The surface we are looking at belongs to a PilZ domain-containing protein from Pseudomonas. The binder, a nanobody, covers a patch where strands offer methionine, leucine, valine and tyrosine side chains, and neighbouring loops mix hydrophobic residues with charged ones. All the structures and binding outcomes we will see come from computation, and none from measurement.

Here is the target: MGQLDQQYSEKRDFIRMTVDAEVTATARGQRIQATCHDLSGNGIQLRAKCDWALGEKVEVHLPSHSQELADYNAMTEVVRVEELPDGYRILGLSVIRP

And here is the starting nanobody: EVQLVESGGGLVQPGGSLRLSCAASGRTDSIDAMAWFRQAPGQEREFVAGIFIFLEFPLYADSVRGRFTNSRDNSKNTLYLQMNSLRAEDTAVYYCAASGPGSDGDIKEPEGYAYWGQGTLVTVSS

Computed backbone of the complex, before any changes:
């Protein structure tokens, strides 16, 4: 158990923040409301009713209404998709840097 | 290994300003989050400000929002904390923390960070 736990701990090596806040996400001119579940050093996780797939370019706007968040805009790419019931998806987004 | 060295602490009057620096050296390519924590005598270490480096996304504890600004110089691997409108309750030892191998947790929780500096004392007194 200890050696297996060490191996799994090393595979989960990151810092994150749970947000659970409403955000606006836009792809191909379609703007939707989504829930941002968390942020991490490598990306953003959203839950949204959408059909966006791997590789889709998504602009995310996190409004400054949360006391923990500044107003934030980023261009991202969908790098992970988990399908949920009723047309919802969990999207893992990686921030695009120039 | 990563080494973090804080500087910029000192004695300042209420309403004054200080700028803290945290210089990171060593194998810094794995750092994707950094944060400032502080600890006053008899208190637990408290989150002050943090940043998700690749998102370029700073965040702040409620008690310092609007007064403190977290920023980073990418070319120098240095995290700054600009502290304005200082109050007596800001008196504490300020610590810099960074992510790395073995890090796991919330950006506001000290237990998740792999690397820590030695701390720099800020005293706000009239």
């Amino acid at each position: 158990m200890g050696q297996l736990d060490q191996q799994y701990s090393e595979k989960r090596d990151f810092i994150r923040m749970t947000v659970d806040a409403e955000v606006t996400a836009t792809a191909r001119g379609q703007r939707i409301q989504a829930t941002c579940h968390d942020l991490s050093g490598n990306g953003i996780q959203l839950r949204a009713k959408c059909d966006w797939a791997l590789g889709e370019k998504v602009e995310v706007h996190l409004p400054s209404h949360s006391q923990e968040l500044a107003d934030y805009n980023a261009m991202t790419e969908v790098v992970r998709v988990e399908e949920l019931p009723d047309g919802y998806r969990i999207l893992g987004l990686s921030v695009i840097r120039p | 290994e990563v080494q973090l060295v804080e500087s910029g602490g000192g004695l300042v009057q209420p309403g004054g300003s200080l700028r803290l620096s945290c210089a990171a050296s060593g194998r810094t390519d794995s750092i994707d989050a950094m944060a400032w924590f502080r600890q006053a005598p008899g208190q637990e270490r408290e989150f002050v400000a943090g940043i998700f480096i690749f998102l370029e996304f700073p965040l702040y504890a409620d008690s310092v929002r609007g007064r403190f600004t977290n920023s980073r110089d990418n070319s120098k691997n240095t995290l700054y904390l600009q502290m304005n409108s200082l109050r007596a309750e800001d008196t504490a030892v300020y610590y810099c923390a960074a992510s790395g191998p073995g890090s796991d947790g919330d950006i506001k929780e000290p237990e998740g960070y792999a690397y820590w500096g030695q701390g720099t004392l800020v005293t706000v007194s009239s």

We number each chain sequentially, without an antibody scheme. In the binder's CDR2 loop, F52, L55 and F57 gather around target L39. In CDR3, G105 and I107 form backbone hydrogen bonds with target R16. Each trial mutates the best design so far, which I call the parent sequence.

## Trial 1: positions 33 and 103

Against the parent sequence, A33->I with S103->K likely loses on binding. Binder A33 in CDR1 and S103 in CDR3 both rest against target I15, and longer side chains may crowd it. The variant has no reliable modelled pose, though, and we cannot separate the mutations. Neither is kept.

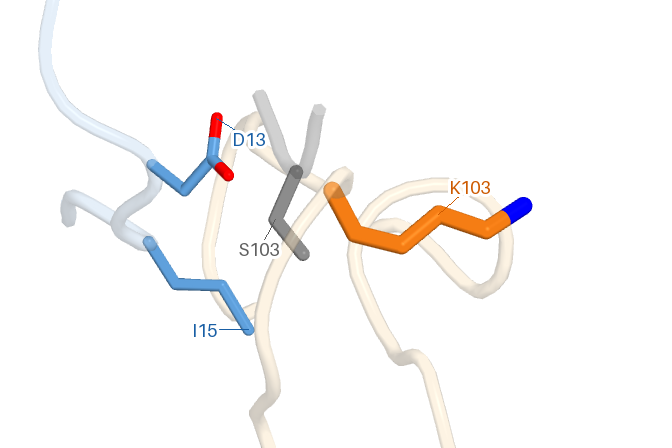
S103->K beside target D13 and I15, with the old side chain gray, the new one orange and target residues blue, as in all the close-ups. In every panel, a dashed line is a polar contact in that particular model; the text counts only contacts that most of the models share.

## Trial 2: positions 52 and 107

For binding to the target, F52->Y with I107->D is predicted to be very harmful. Binder F52 nestles among target I15 to M17 and L39 to G41, while binder I107 lies against I15 and M17. The variant cannot be placed with confidence. Plausibly, a hydroxyl or a carboxylate is costly to bury among these greasy side chains.

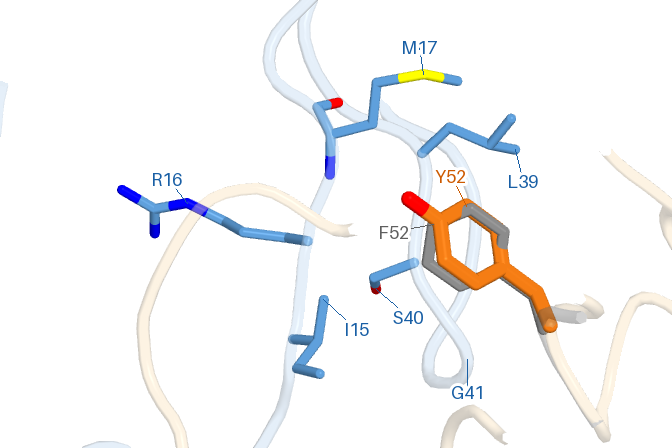
F52->Y among target I15, R16, M17, L39, S40 and G41.

## Trial 3: along CDR3

Now take G100->H, G105->N, D106->T and G112->A. This variant's computed binding is far weaker than the parent sequence's. Binder G105 pairs its backbone with target F14 and R16, while the others only graze the target. Replacing three glycines may restrict the loop's shape, but we have no dependable pose to check.

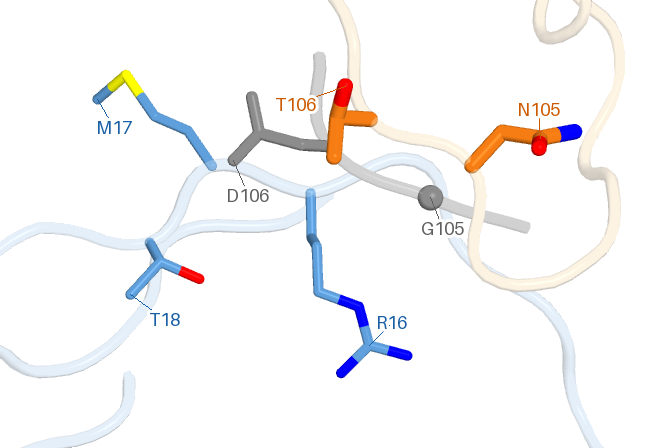
G105->N and D106->T near target R16, M17 and T18.

## Trial 4: position 105

Against the parent sequence, G105->D likely ties. The aspartate keeps the backbone bond to target R16 and drops the one to F14. Binder S103 and Y113 leave target I15, while binder D32 picks up F14 and I15, and binder F57 reaches target L62. The gains may offset the losses. We stay with glycine.

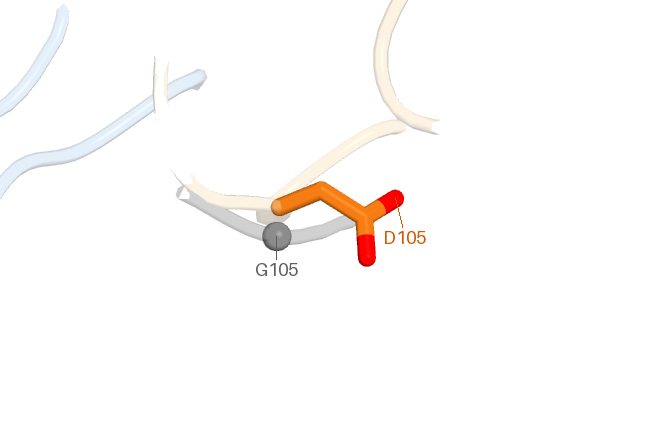
G105->D, with no target residue close enough to be drawn.

## Trial 5: CDR2 and CDR3

We expect F54->Y, S99->R, P101->V and D106->P together to do great harm to binding. Binder F54 leans on target R97 and hydrogen-bonds to it through the backbone; the CDR3 positions make only glancing contact. Removing one proline and adding another could reshape CDR3, although without a trustworthy pose that remains a guess.

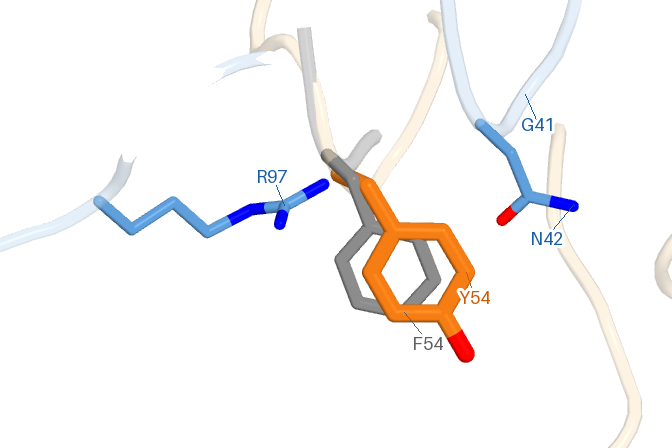
F54->Y near target G41, N42 and R97, with the variant laid onto the parent sequence's pose.

## Trial 6: position 55 and CDR3

The next variant carries L55->F, G100->K, D104->S and G105->D, and its predicted binding is weaker than the parent sequence's. Binder L55 fits against target L39, G43 and V95, where a rigid ring may be too large. No convincing pose emerges. Since G105->D alone ties, suspicion falls on the other mutations or the combination.

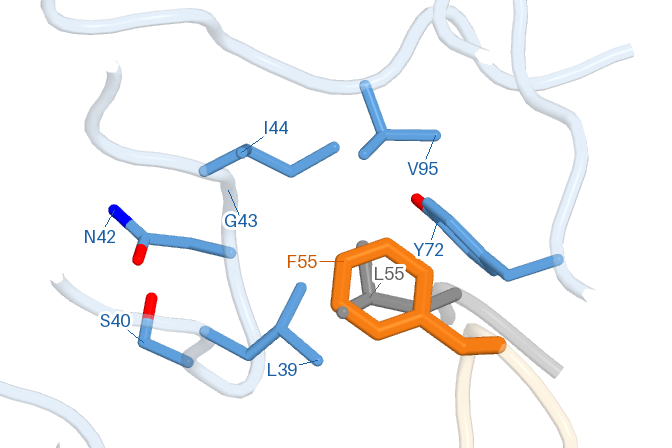
L55->F among target L39, S40, N42, G43, I44, Y72 and V95.

## Trial 7: position 54

Against the parent sequence, F54->R likely wins on binding by a wide margin. The old contacts with target R97 disappear, and the arginine only brushes target G41, V95 and P98. Nearby, however, binder E56 now meets target P98, and binder F57 adds target M17 and L62. Perhaps a flexible, water-friendly side chain lets CDR2 settle better; the arginine's own contacts do not explain the gain. We carry R54 forward.

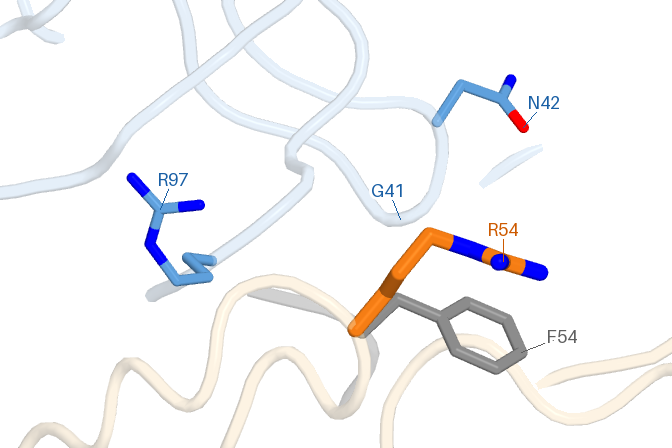
F54->R beside target G41, N42 and R97.

## Trial 8: position 54 and CDR3

For binding, the set R54->L, G100->Y, G105->N and D106->Y is modelled as severely harmful. It makes binder position 54 hydrophobic again and adds bulk around G105, whose backbone bonds to target R16. Either could matter, but the variant's placement is too uncertain to tell us.

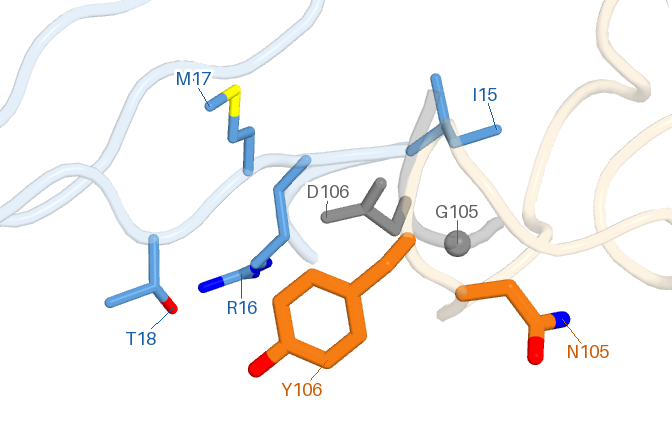
D106->Y and G105->N near target I15, R16, M17 and T18.

## Trial 9: positions 32 and 101

Consider D32->L with P101->D, where predicted binding is stronger than the parent sequence's. In CDR1, the leucine keeps the aspartate's contact with target G41 and also reaches target D13, which gains a hydrogen bond from binder S99. Removing a negative charge near D13 may help. Position 101 has no lasting target contact before or after, but could affect loop shape, so the credit belongs to the pair. Both mutations stay.

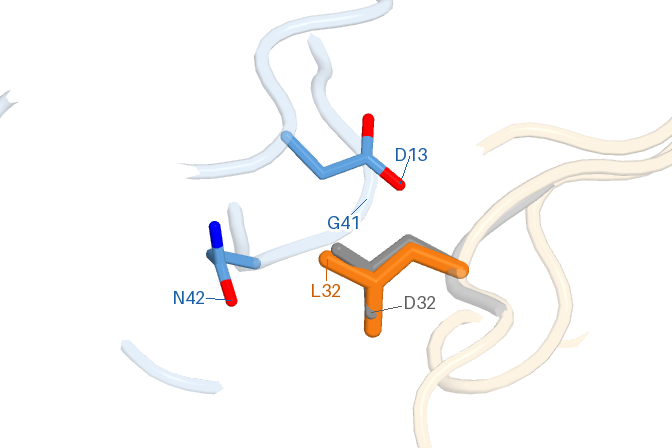
D32->L beside target D13, G41 and N42.

## Trial 10: position 105 again

Set against this parent sequence, G105->F likely loses. The backbone bond to target R16 survives and the one to F14 goes, just as with the tolerated aspartate. Here, binder L32 and S99 also let go of target D13. The bulky ring may shift the loops at a cost that new contacts, such as binder R54's hydrogen bond to target N42, do not repay.

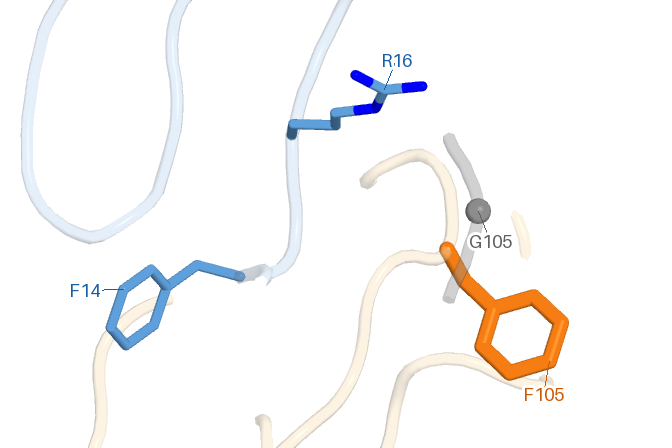
G105->F next to target F14 and R16.

## Trial 11: positions 52 and 106

F52->Q with D106->L is computed to be highly damaging to binding. Binder D106 only skims target I15 to T18, whereas F52 sits at the heart of the patch. With no credible pose for the variant, I can only infer that polar glutamine is a poor substitute for that ring; the leucine may contribute too.

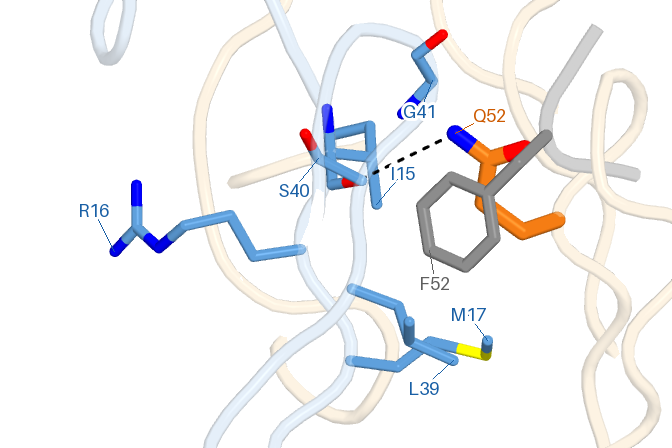
F52->Q surrounded by target I15, R16, M17, L39, S40 and G41.

## Trial 12: positions 102 and 104

With G102->S and D104->S, expected binding is on par with the parent sequence's. Binder position 104 trades a salt bridge to target R16 for contact with target D13, and position 102 loses its faint touch on the target. The salt bridge seems replaceable, perhaps because water competes for such charges or because new packing compensates. Neither serine is adopted.

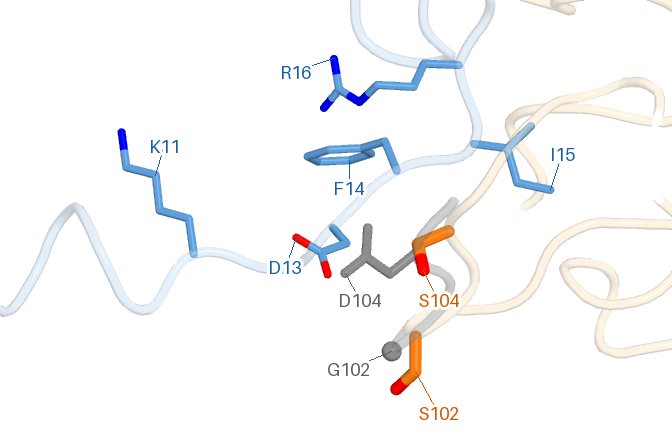
D104->S and G102->S near target K11, D13, F14, I15 and R16.

## Trial 13: positions 99 and 112

Against the parent sequence, S99->A with G112->A likely comes out even. Without its hydroxyl, binder position 99 loses the hydrogen bond to target D13. Meanwhile, binder A112 and Y113 settle onto target I15 as S103 leaves it. This looks like a fair exchange of polar contact for hydrophobic contact, and the parent sequence stands.

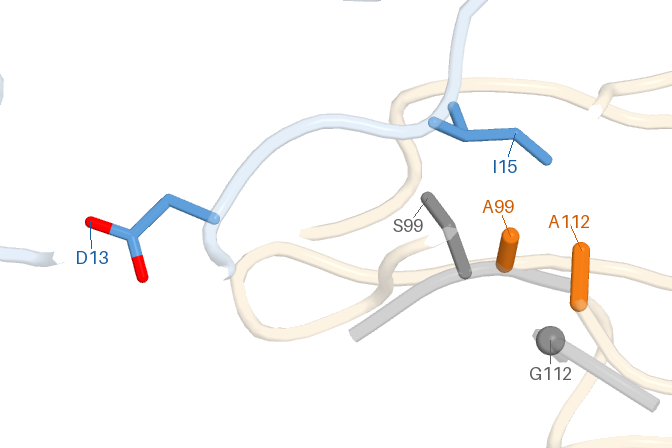
S99->A and G112->A beside target D13 and I15.

## Trial 14: positions 59 and 101

For binding to the target, L59->D with D101->N is predicted to be very harmful. Binder position 59 still touches target M17, and N101 just grazes target D13, while binder G105 loses its backbone bond to target F14. Notice that a contact can persist while its chemistry changes: a carboxylate now faces methionine's nonpolar side chain. That is the likelier cause, though it is not tested alone.

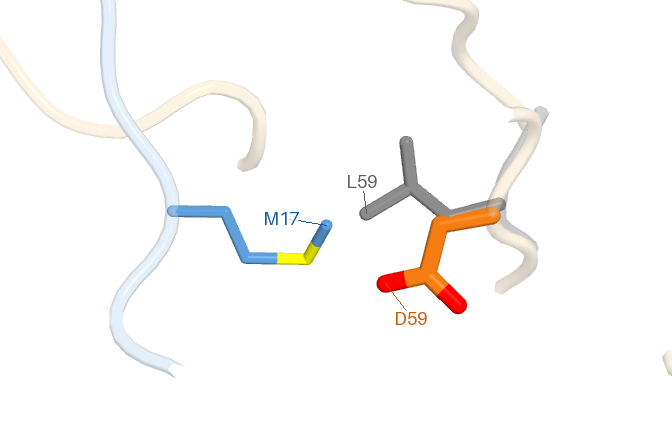
L59->D against target M17.

## Trial 15: position 58 and CDR3

Here the variant combines P58->T, G100->D, D104->S and G112->A, and its modelled binding is stronger than the parent sequence's. Binder S104 gives up the salt bridge to target R16 and lies against target D13 and F14. Binder A112 and Y113 close onto target I15, while T58 and D100 make no persistent contact.

Both D104->S and G112->A appear earlier in ties, so the gain may come from combining them, or from the other mutations altering loop shape. All four are carried forward.

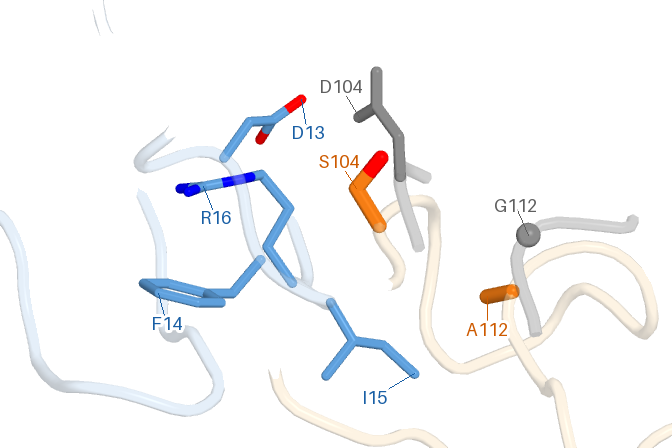
D104->S and G112->A with target D13, F14, I15 and R16.

## Trial 16: positions 32 and 101 again

Against the parent sequence, L32->V with D101->H likely loses on binding. Binder L32 spans target F14 and G41, whereas valine scarcely reaches I15 and G41. Position 101 only brushes F14 either way, and binder S104 loses its hold there. Valine may simply be too short, though we cannot clear the histidine. Both mutations are dropped.

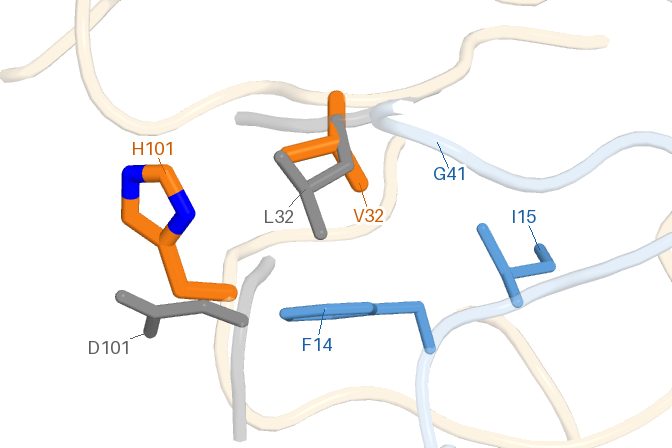
L32->V and D101->H near target F14, I15 and G41.

## What this target wants

The best design overall comes from trial 15: EVQLVESGGGLVQPGGSLRLSCAASGRTDSILAMAWFRQAPGQEREFVAGIFIRLEFTLYADSVRGRFTNSRDNSKNTLYLQMNSLRAEDTAVYYCAASDDGSSGDIKEPEAYAYWGQGTLVTVSS

It carries D32->L, F54->R, P58->T, G100->D, P101->D, D104->S and G112->A. Its interface is modelled with confidence, and its predicted binding is far better than the starting nanobody's.

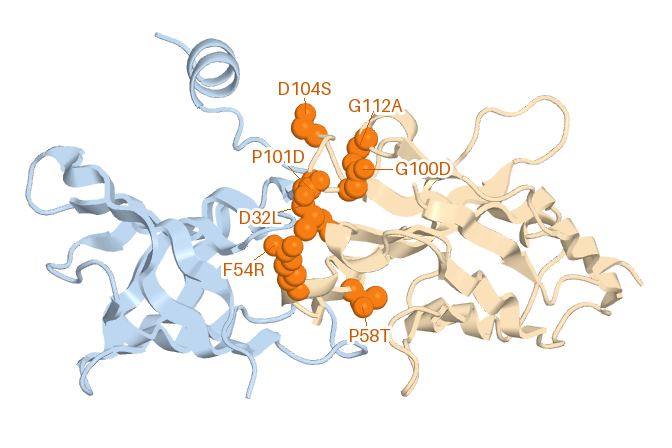
The final complex, with the target pale blue, the binder pale orange and side chains that differ from the start as orange spheres.

The predictions favor a hydrophobic centre, with binder F52, L55, F57 and L59 covering the surface around target M17 and L39. Beside it, at position 54, they prefer arginine to phenylalanine, the only gain traced to a single mutation. They also favor designs with leucine's reach at 32, with A33, I107, A112 and Y113 around target I15, and with the backbones of G105 and I107 bonded to target R16. A salt bridge to R16 appears optional.

What should we avoid? Mostly on the evidence of combined mutations, the predictions discourage added polarity or charge at binder positions 52, 59 and 107, extra bulk at 33 and 55, and an aromatic ring at 105. They favor snug, nonpolar side chains in the centre, with charged ones left at the edges.